# Shaping a nanobody against a Chitinophaga DUF7674 protein

One arginine stands out on the helical face of this target, a DUF7674 family protein from Chitinophaga (the sequence may be a single domain of it). Four side chains of the starting nanobody converge on it.

Target sequence: MIPDERIPELIRQQLPAFTAACGHSVSKVIHAFMEYTSALVKKGQLQEAGRCFRVAGVLYRNGSGLLKNAIENVYIYGISPLVDTHKQSLQGLLPLPLQQVRIQYHQI

Starting nanobody: QVQLQESGGGLVQAGGSLRLSCAASGSSLSTNEVTWYRQAPGKQREWVATMIRGGIYIYASSVEGRFTLSRDNAKNTVYLQMNSLKPEDTAVYYCNLLKGGGDYWGQGTQVTVSS

Modelled complex:
């Protein structure tokens, strides 16, 4: 299980420009990550946004209950309008576990 | 049917190295997510490292800088190179393949690091 205090460092293993500080709550760190991802999408940097989605997938699978909740309710919730707007370019970039979260979120 | 086979475990002194292998049949490792987990006696299973397509490798903080993932696509095999081994790395190491929303597991390989 990923320690909650180490989340920013894990994100930076693949995304060195991500700068959320240690000591913030899981919810605040994941909100910052959602905003980082959204900015990449808005700039058209879709390969890097896809990298963010894959990192989020690893966090979701291997995180604490608190981290899984933040990925569902902060990250996926926050990026879904962009995914819906840019469906052809973004939907295939989401890892299957996160696609399933979107389906469950919108269907229940 | 997807099958995973771990190998390369053994007994090693602290500071030593081992290379674990995870060979797959019935599915390609190159298009799926491959994860190493470990479980020490009396402890919960611990995430170690994940390999995803596109050159994405993510490591638990306890192993980052010491463990390295790699892949040989011709052999359909993922490797975990474990350097600077510590007694706290002693565990059964499991390979996991995530395919189509389902998990596939190997039987595990024992790693024992003596001080």
């Amino acid at each position: 299980m990923i320690p909650d205090e180490r989340i920013p460092e894990l994100i930076r293993q693949q995304l060195p420009a991500f700068t959320a500080a240690c000591g913030h709550s899981v919810s605040k760190v994941i909100h910052a990550f959602m905003e980082y991802t959204s900015a990449l999408v808005k700039k058209g940097q879709l390969q890097e946004a896809g990298r963010c989605f894959r990192v989020a997938g690893v966090l979701y699978r291997n995180g604490s209950g608190l981290l899984k909740n933040a990925i569902e309710n902060v990250y996926i919730y926050g990026i879904s309008p962009l995914v819906d707007t840019h469906k052809q370019s973004l939907q295939g970039l989401l890892p299957l576990p996160l696609q399933q979260v979107r389906i469950q979120y919108h269907q229940i | 049917q997807v099958q995973l086979q771990e190998s390369g475990g053994g007994l090693v002194q602290a500071g030593g190295s081992l290379r674990l292998s995870c060979a797959a049949s019935g599915s390609s490792l190159s298009t799926n997510e491959v994860t190493w987990y470990r479980q020490a006696p009396g402890k919960q299973r611990e995430w170690v490292a994940t390999m995803i397509r596109g050159g994405i490798y993510i490591y638990a903080s306890s192993v980052e800088g010491r463990f390295t993932l790699s892949r040989d696509n011709a052999k359909n095999t993922v490797y975990l190179q474990m350097n600077s081994l510590k007694p706290e790395d002693t565990a059964v190491y499991y390979c996991n393949l995530l395919k189509g929303g389902g998990d596939y597991w190997g039987q595990g390989t024992q790693v024992t690091v003596s001080s």

Every structure here is modelled, and every effect on binding is computed rather than measured. Numbering is sequential along each chain, not by antibody convention.

That arginine is target Arg61, met by binder Glu33 in CDR1 and Asn96, Leu98 and Asp103 in CDR3. The binder's CDR2, including positions 50 to 59, lies along target Gln13, Gln14, Arg51, Arg54, Val55 and Val58. Each variant is built on and compared with the working design, the best so far. All substitutions are in the binder.

## Variant 1

p.Tyr57His + p.Asn96Lys is predicted to bind about as well as the starting design, which stays in place. His57 keeps the hydrogen bond to target Gln14, which uses the backbone. Lys96 gives up asparagine's hydrogen bond to target Arg61, suggesting that this bond is dispensable or offset by new packing elsewhere.

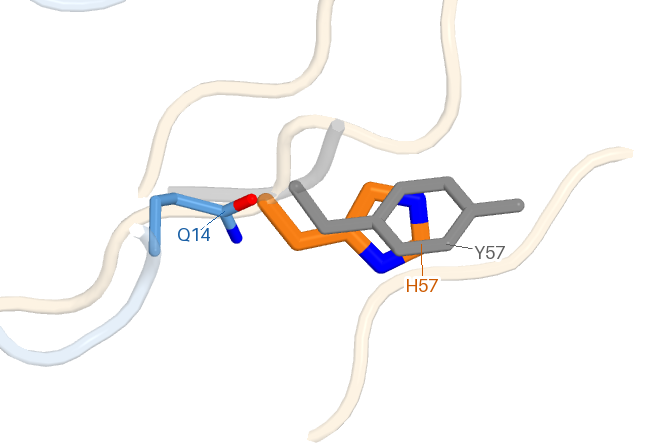
p.Tyr57His beside target Gln14, with the old side chain gray, the new one orange and the target blue. The close-ups each come from a single predicted structure, whose polar contacts are dashed; the text counts only contacts that most of the models share.

## Variant 2

p.Tyr59Glu + p.Gly100Leu is expected to reduce affinity sharply, and no reliable complex emerges. Binder Tyr59 had a backbone hydrogen bond to target Gln13, while Gly100 in CDR3 only grazed target Leu96. Those contacts do not explain the loss.

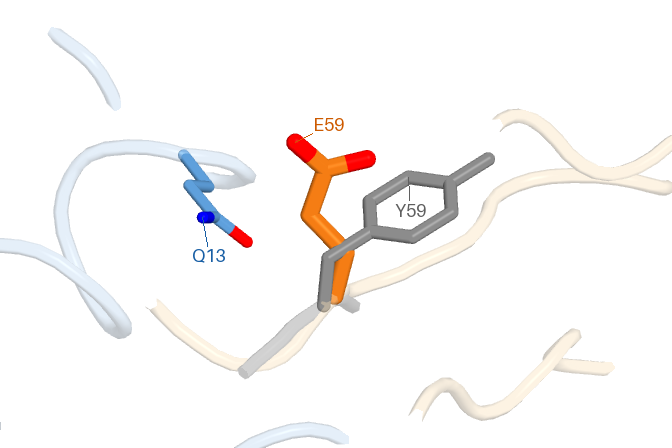
p.Tyr59Glu beside target Gln13.

## Variant 3

p.Glu33Phe + p.Ile52Gln + p.Ile58Val + p.Asn96Leu is predicted to bind far worse, with no dependable placement. Two polar partners of target Arg61 become hydrophobic, and both isoleucines that lay against target Val58 change. Any of these could contribute.

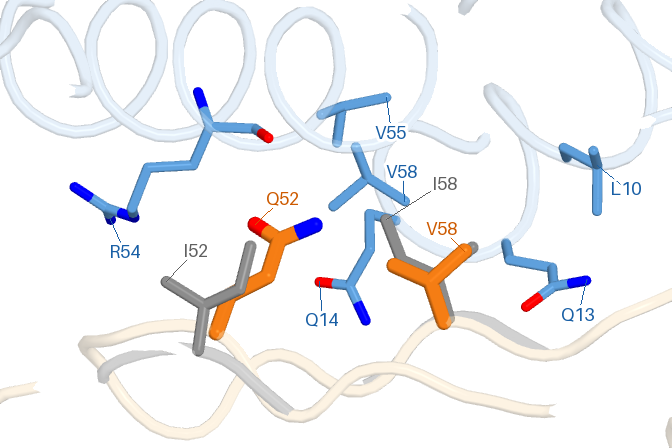
p.Ile58Val and p.Ile52Gln overlaid on the earlier pose, near target Gln14, Arg54, Val55 and Val58.

## Variant 4

p.Leu98Phe + p.Gly101Leu is expected to enhance affinity and becomes the working design. Phe98 keeps leucine's contacts with target Arg61 and Pro97, now with a flat ring suited to both. Leu101 rests against target Leu96 and Pro97, where glycine offered almost nothing. Together they probably cover this nonpolar patch better.

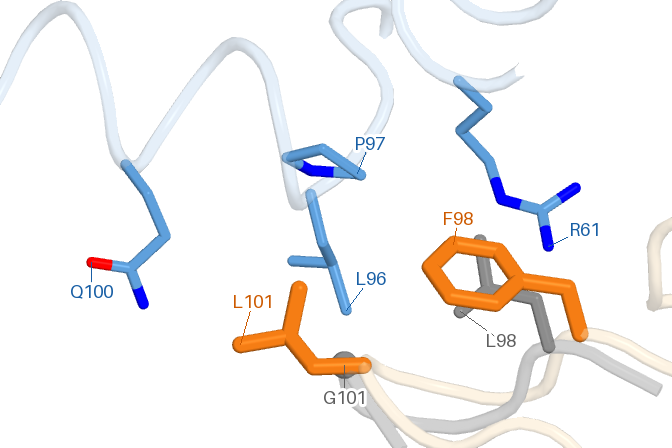
p.Leu98Phe and p.Gly101Leu with target Arg61, Leu96, Pro97 and Gln100.

## Variant 5

p.Gly54Leu + p.Asp103Glu underperforms badly in silico. Glu103 preserves the salt bridge to target Arg61, but Leu54 loses glycine's backbone hydrogen bond to target Arg51. The CDR2 turn may need glycine's flexibility, though the longer acid could also carry a cost.

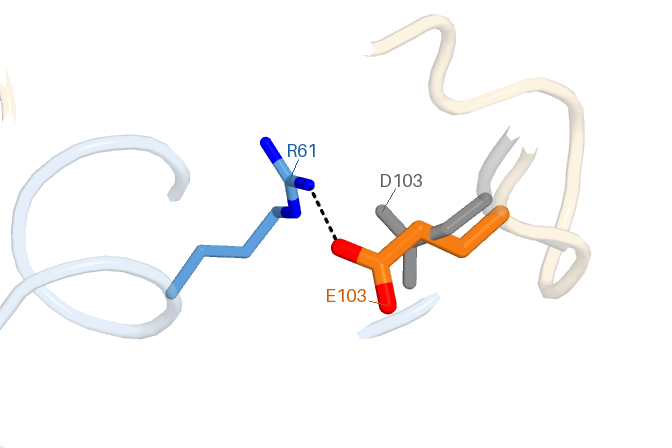
p.Asp103Glu beside target Arg61.

## Variant 6

p.Ile58Phe + p.Gly100Ser is expected to be a much weaker binder. Phe58 still meets target Gln14, Val55 and Val58 but loses Leu10, so a rigid ring may fit this surface poorly. Binder Ser100, like glycine, only brushes target Leu96.

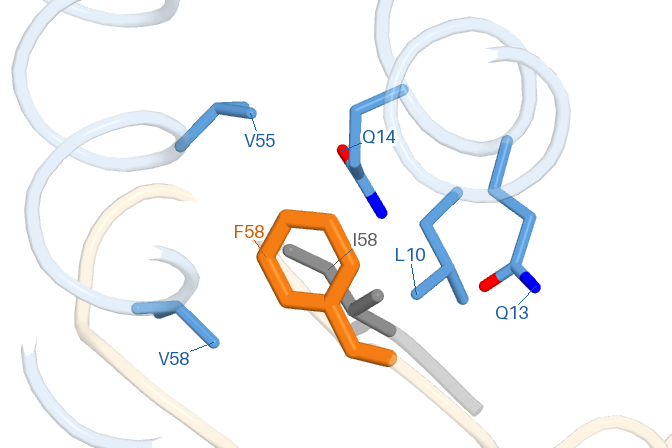
p.Ile58Phe among target Leu10, Gln14, Val55 and Val58.

## Variant 7

p.Glu33Ala + p.Leu101Ile is predicted to bind much worse, and its position on the target becomes uncertain. Alanine cannot form Glu33's salt bridge to target Arg61, a plausible cause. Isoleucine also reshapes the side chain that covered target Leu96 and Pro97.

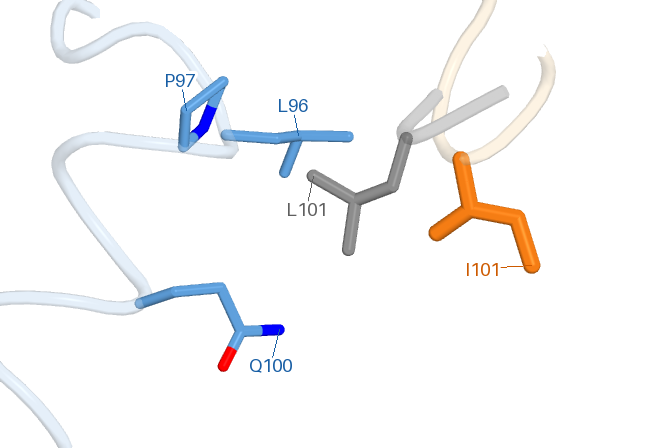
p.Leu101Ile overlaid on the earlier pose, near target Leu96, Pro97 and Gln100.

## Variant 8

With p.Thr50Ile + p.Ile56Met + p.Ile58Thr + p.Phe98Tyr, affinity is expected to fall steeply. The binder shifts. Met56 moves onto target Leu10 and Val58, formerly covered by binder Ile58, while Thr58 meets target Ile2 and Leu10. Ile50 largely loses target Val58, and Tyr98 loses target Pro97. The smaller, polar threonine may anchor CDR2 less well.

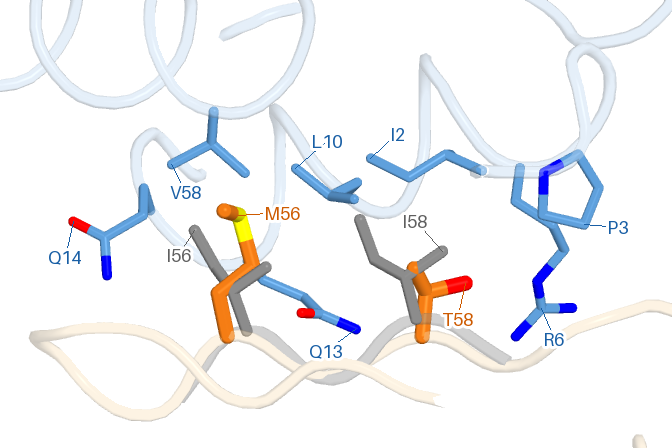
p.Ile56Met and p.Ile58Thr near target Ile2, Leu10, Gln14 and Val58, with the old binder overlaid on the new pose.

## Variant 9

p.Glu33Leu + p.Thr50Val falls far behind in silico and yields no trustworthy complex. Valine resembles the threonine that touched target Val58, whereas leucine removes a charge paired with target Arg61. That makes binder position 33 the likelier cause.

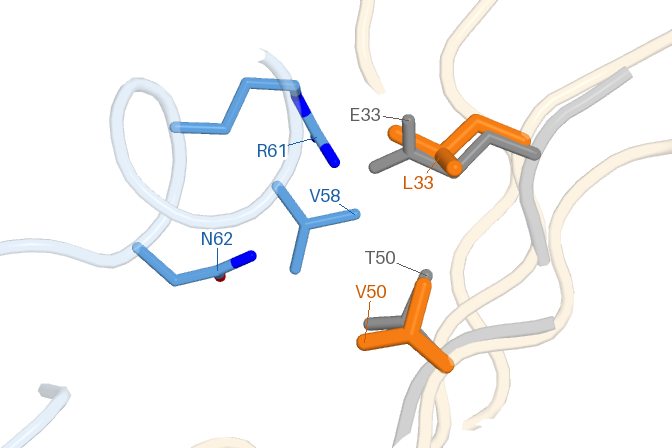
p.Glu33Leu and p.Thr50Val overlaid on the earlier pose, near target Val58, Arg61 and Asn62.

## Variant 10

p.Thr35His + p.Tyr57Phe is expected to reduce affinity greatly, with no convincing binding mode. Binder Tyr57 held target Gln14 through its backbone, which phenylalanine shares. Thr35 in CDR1 sat just within reach of target Arg61, so histidine might crowd that residue.

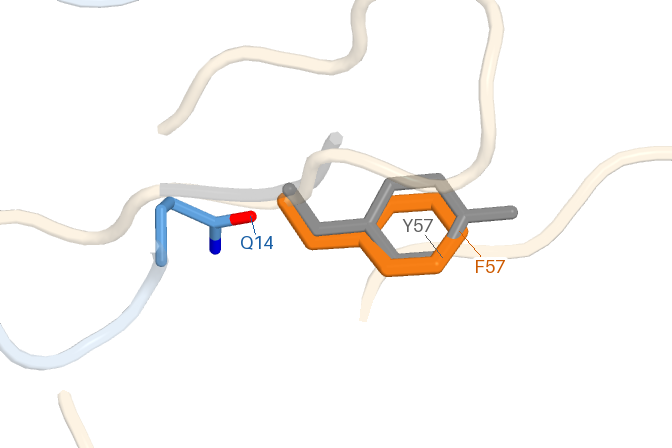
p.Tyr57Phe beside target Gln14.

## Variant 11

p.Ser28Thr + p.Arg53Glu + p.Ile56Leu + p.Ile58Met is expected to be a stronger binder, and all four are carried forward. Glu53 removes a positive charge from beside target Arg54, plausibly easing repulsion, although it forms no salt bridge. Leu56 retains target Gln14 and Arg54 but releases Arg51. Flexible Met58 keeps the nonpolar target trio Leu10, Val55 and Val58 while leaving Gln14. Thr28 in CDR1 makes no lasting contact. The credit cannot be divided.

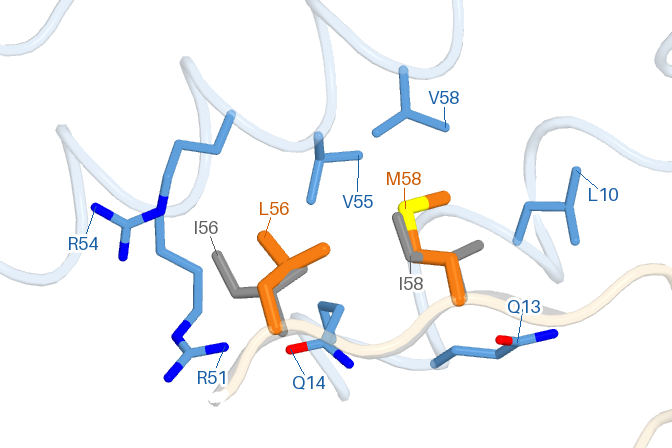
p.Ile58Met and p.Ile56Leu near target Leu10, Gln14, Arg54, Val55 and Val58.

## Variant 12

p.Gly54Leu + p.Leu56Pro + p.Tyr59Asn + p.Phe98Gly is predicted to bind far worse, and the model cannot place it confidently. Glycine removes the ring that lay on target Arg61 and Pro97. Proline replaces the leucine against target Gln14 and Arg54 and, along with Leu54, may distort CDR2.

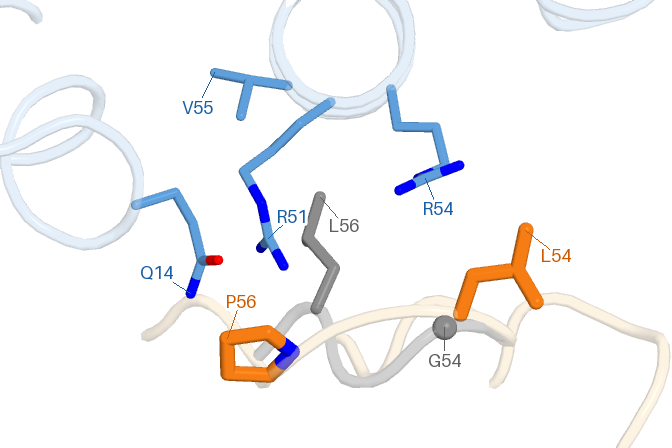
p.Leu56Pro and p.Gly54Leu overlaid on the earlier pose, near target Gln14, Arg51 and Arg54.

## Variant 13

p.Leu56Thr + p.Asn96Glu + p.Gly100Leu + p.Leu101Tyr underperforms by a wide margin in silico. Thr56 gains a hydrogen bond to target Arg54, Glu96 a salt bridge to target Arg61, and Leu100 contact with target Leu96 and Gln100. However, Tyr101 leaves the target's Leu96 and Pro97 patch, a loss that may outweigh these additions.

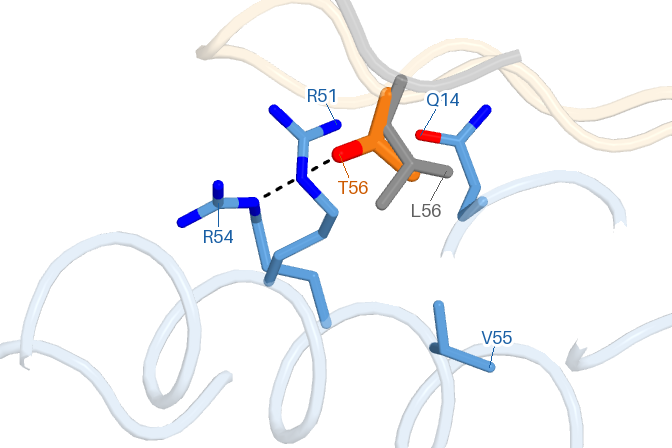
p.Leu56Thr near target Gln14, Arg51, Arg54 and Val55.

## Variant 14

p.Asn96Trp + p.Phe98Tyr is expected to be a far weaker binder. Tyr98 keeps phenylalanine's contacts. Trp96 leans on target Arg61 instead of hydrogen bonding to it, and binder Asp103 loses its salt bridge there, perhaps because the bulky indole crowds the arginine.

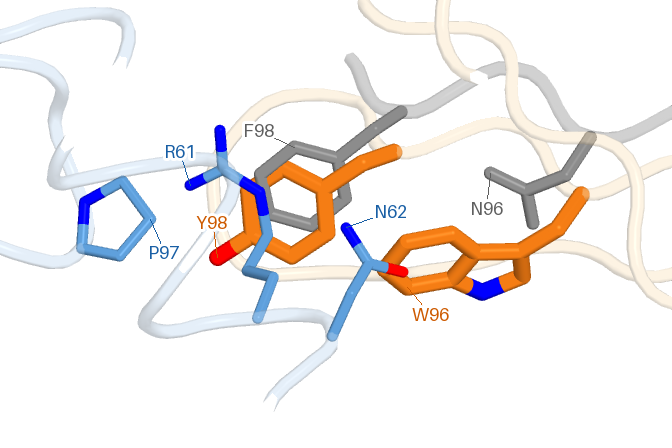
p.Phe98Tyr and p.Asn96Trp with target Arg61, Asn62 and Pro97.

## Variant 15

p.Glu33Ser + p.Leu56Phe is predicted to bind worse. Ser33 scarcely reaches target Arg61, and the salt bridge disappears. Phe56 adds target Arg51, Val55 and Val58 to leucine's contacts. That broader packing may soften the loss, since the binder stays docked despite lacking Glu33.

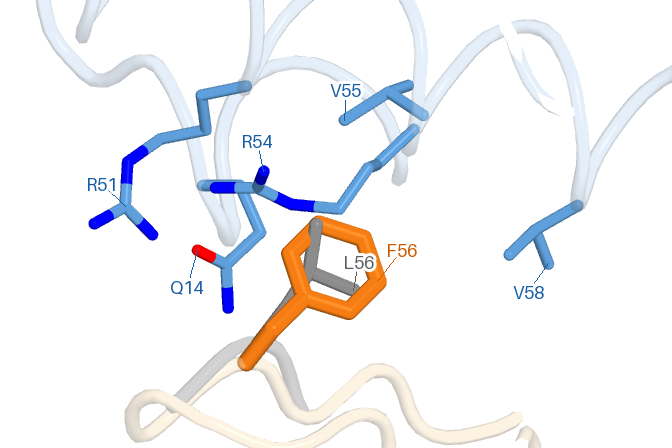
p.Leu56Phe among target Gln14, Arg51, Arg54, Val55 and Val58.

## Variant 16

p.Leu101Met + p.Gly102Arg outperforms the working design in silico and replaces it. Met101 stays on target Leu96 and Pro97 but drops leucine's contact with target Gln100. Position 102 in CDR3 has no steady partner before or after. Methionine may settle more easily on the patch, but the contacts leave the gain unexplained.

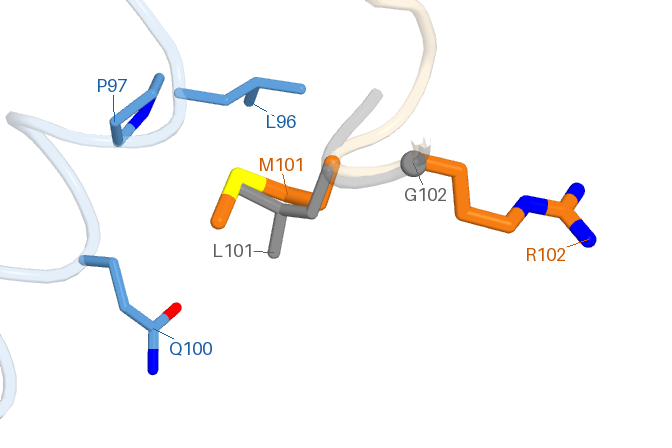
p.Leu101Met and p.Gly102Arg near target Leu96, Pro97 and Gln100.

## Variant 17

p.Gly55Glu + p.Tyr57Lys + p.Phe98Trp + p.Gly100Pro is expected to reduce affinity substantially. Glu55 trades a backbone hydrogen bond to target Arg51 for a salt bridge, while Lys57 and Trp98 keep their predecessors' contacts. Pro100 now touches target Leu96, and binder Met101 loses it. Replacing two glycines may strain both loops.

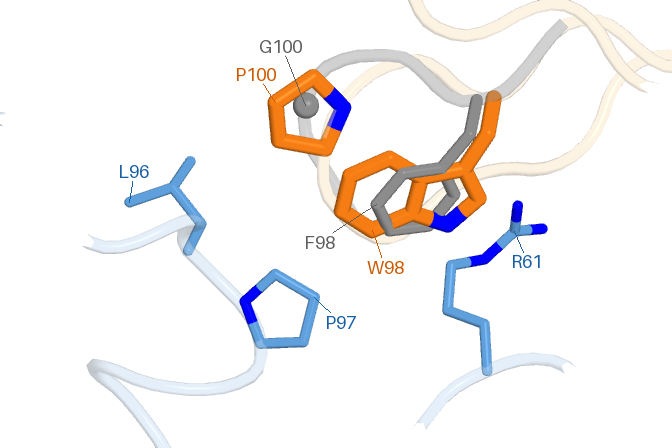
p.Phe98Trp and p.Gly100Pro with target Arg61, Leu96 and Pro97.

## Variant 18

p.Tyr59Phe + p.Asp103Lys is predicted to bind much worse. Phe59 keeps the backbone hydrogen bond to target Gln13. Lys103 turns a salt bridge with target Arg61 into a meeting of positive charges, the likelier explanation.

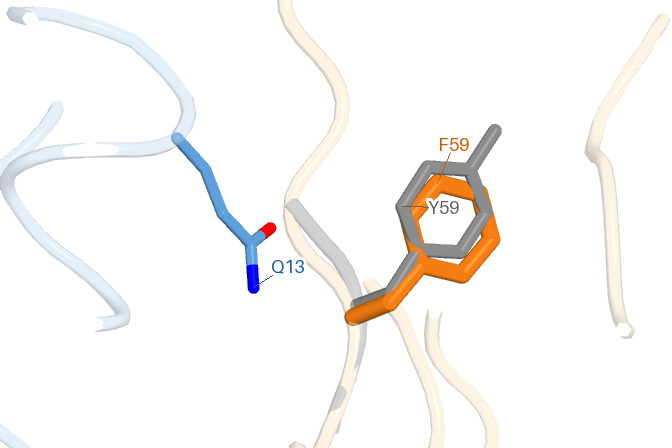
p.Tyr59Phe beside target Gln13.

## Variant 19

p.Glu33Leu + p.Gly54Tyr underperforms severely in silico, with no credible docked structure. Leucine again removes an acid from target Arg61, and tyrosine puts bulk into the CDR2 turn near target Arg51. Either could be responsible.

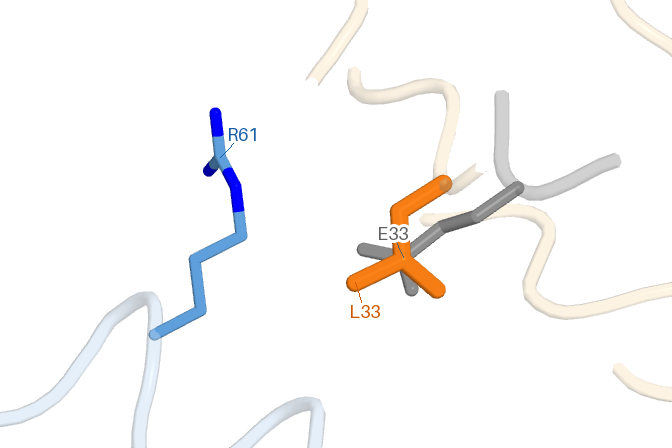
p.Glu33Leu overlaid on the earlier pose, beside target Arg61.

## What this target wants from a binder

The best design is variant 16, which also carries the substitutions of variants 4 and 11. It is predicted to bind far better than the start, through a confidently modelled interface.

Final nanobody: QVQLQESGGGLVQAGGSLRLSCAASGSTLSTNEVTWYRQAPGKQREWVATMIEGGLYMYASSVEGRFTLSRDNAKNTVYLQMNSLKPEDTAVYYCNLFKGMRDYWGQGTQVTVSS

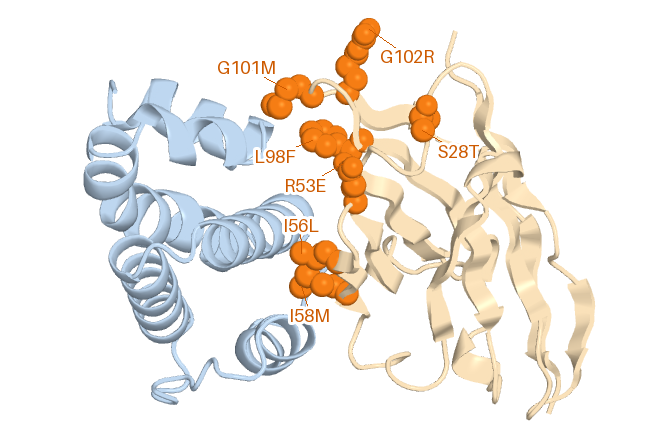
The final complex, with the target pale blue, the binder pale orange and side chains that differ from the start as orange spheres.

The predictions favor two acids, binder Glu33 and Asp103, paired with target Arg61. Beside them, they favor Phe98 against target Arg61 and Pro97, and a flexible nonpolar side chain such as Met101 over target Leu96 and Pro97.

In CDR2, they favor aliphatic side chains, with Met58 over target Leu10, Val55 and Val58, Leu56 against target Gln14 and Arg54, and no positive charge at binder position 53. The backbones of binder Gly55, Tyr57 and Tyr59 hydrogen bond to target Arg51, Gln14 and Gln13, respectively. In the framework, which was never varied, Trp47 covers target Ile2, Leu10, Val58 and Asn62, and Tyr37 hydrogen bonds to that asparagine.

The predictions disfavor removing Glu33, reversing the charge at binder position 103, crowding target Arg61, and replacing binder Gly54 or Gly100. Because substitutions always came in groups, these preferences are inferences from recurring patterns and changed contacts.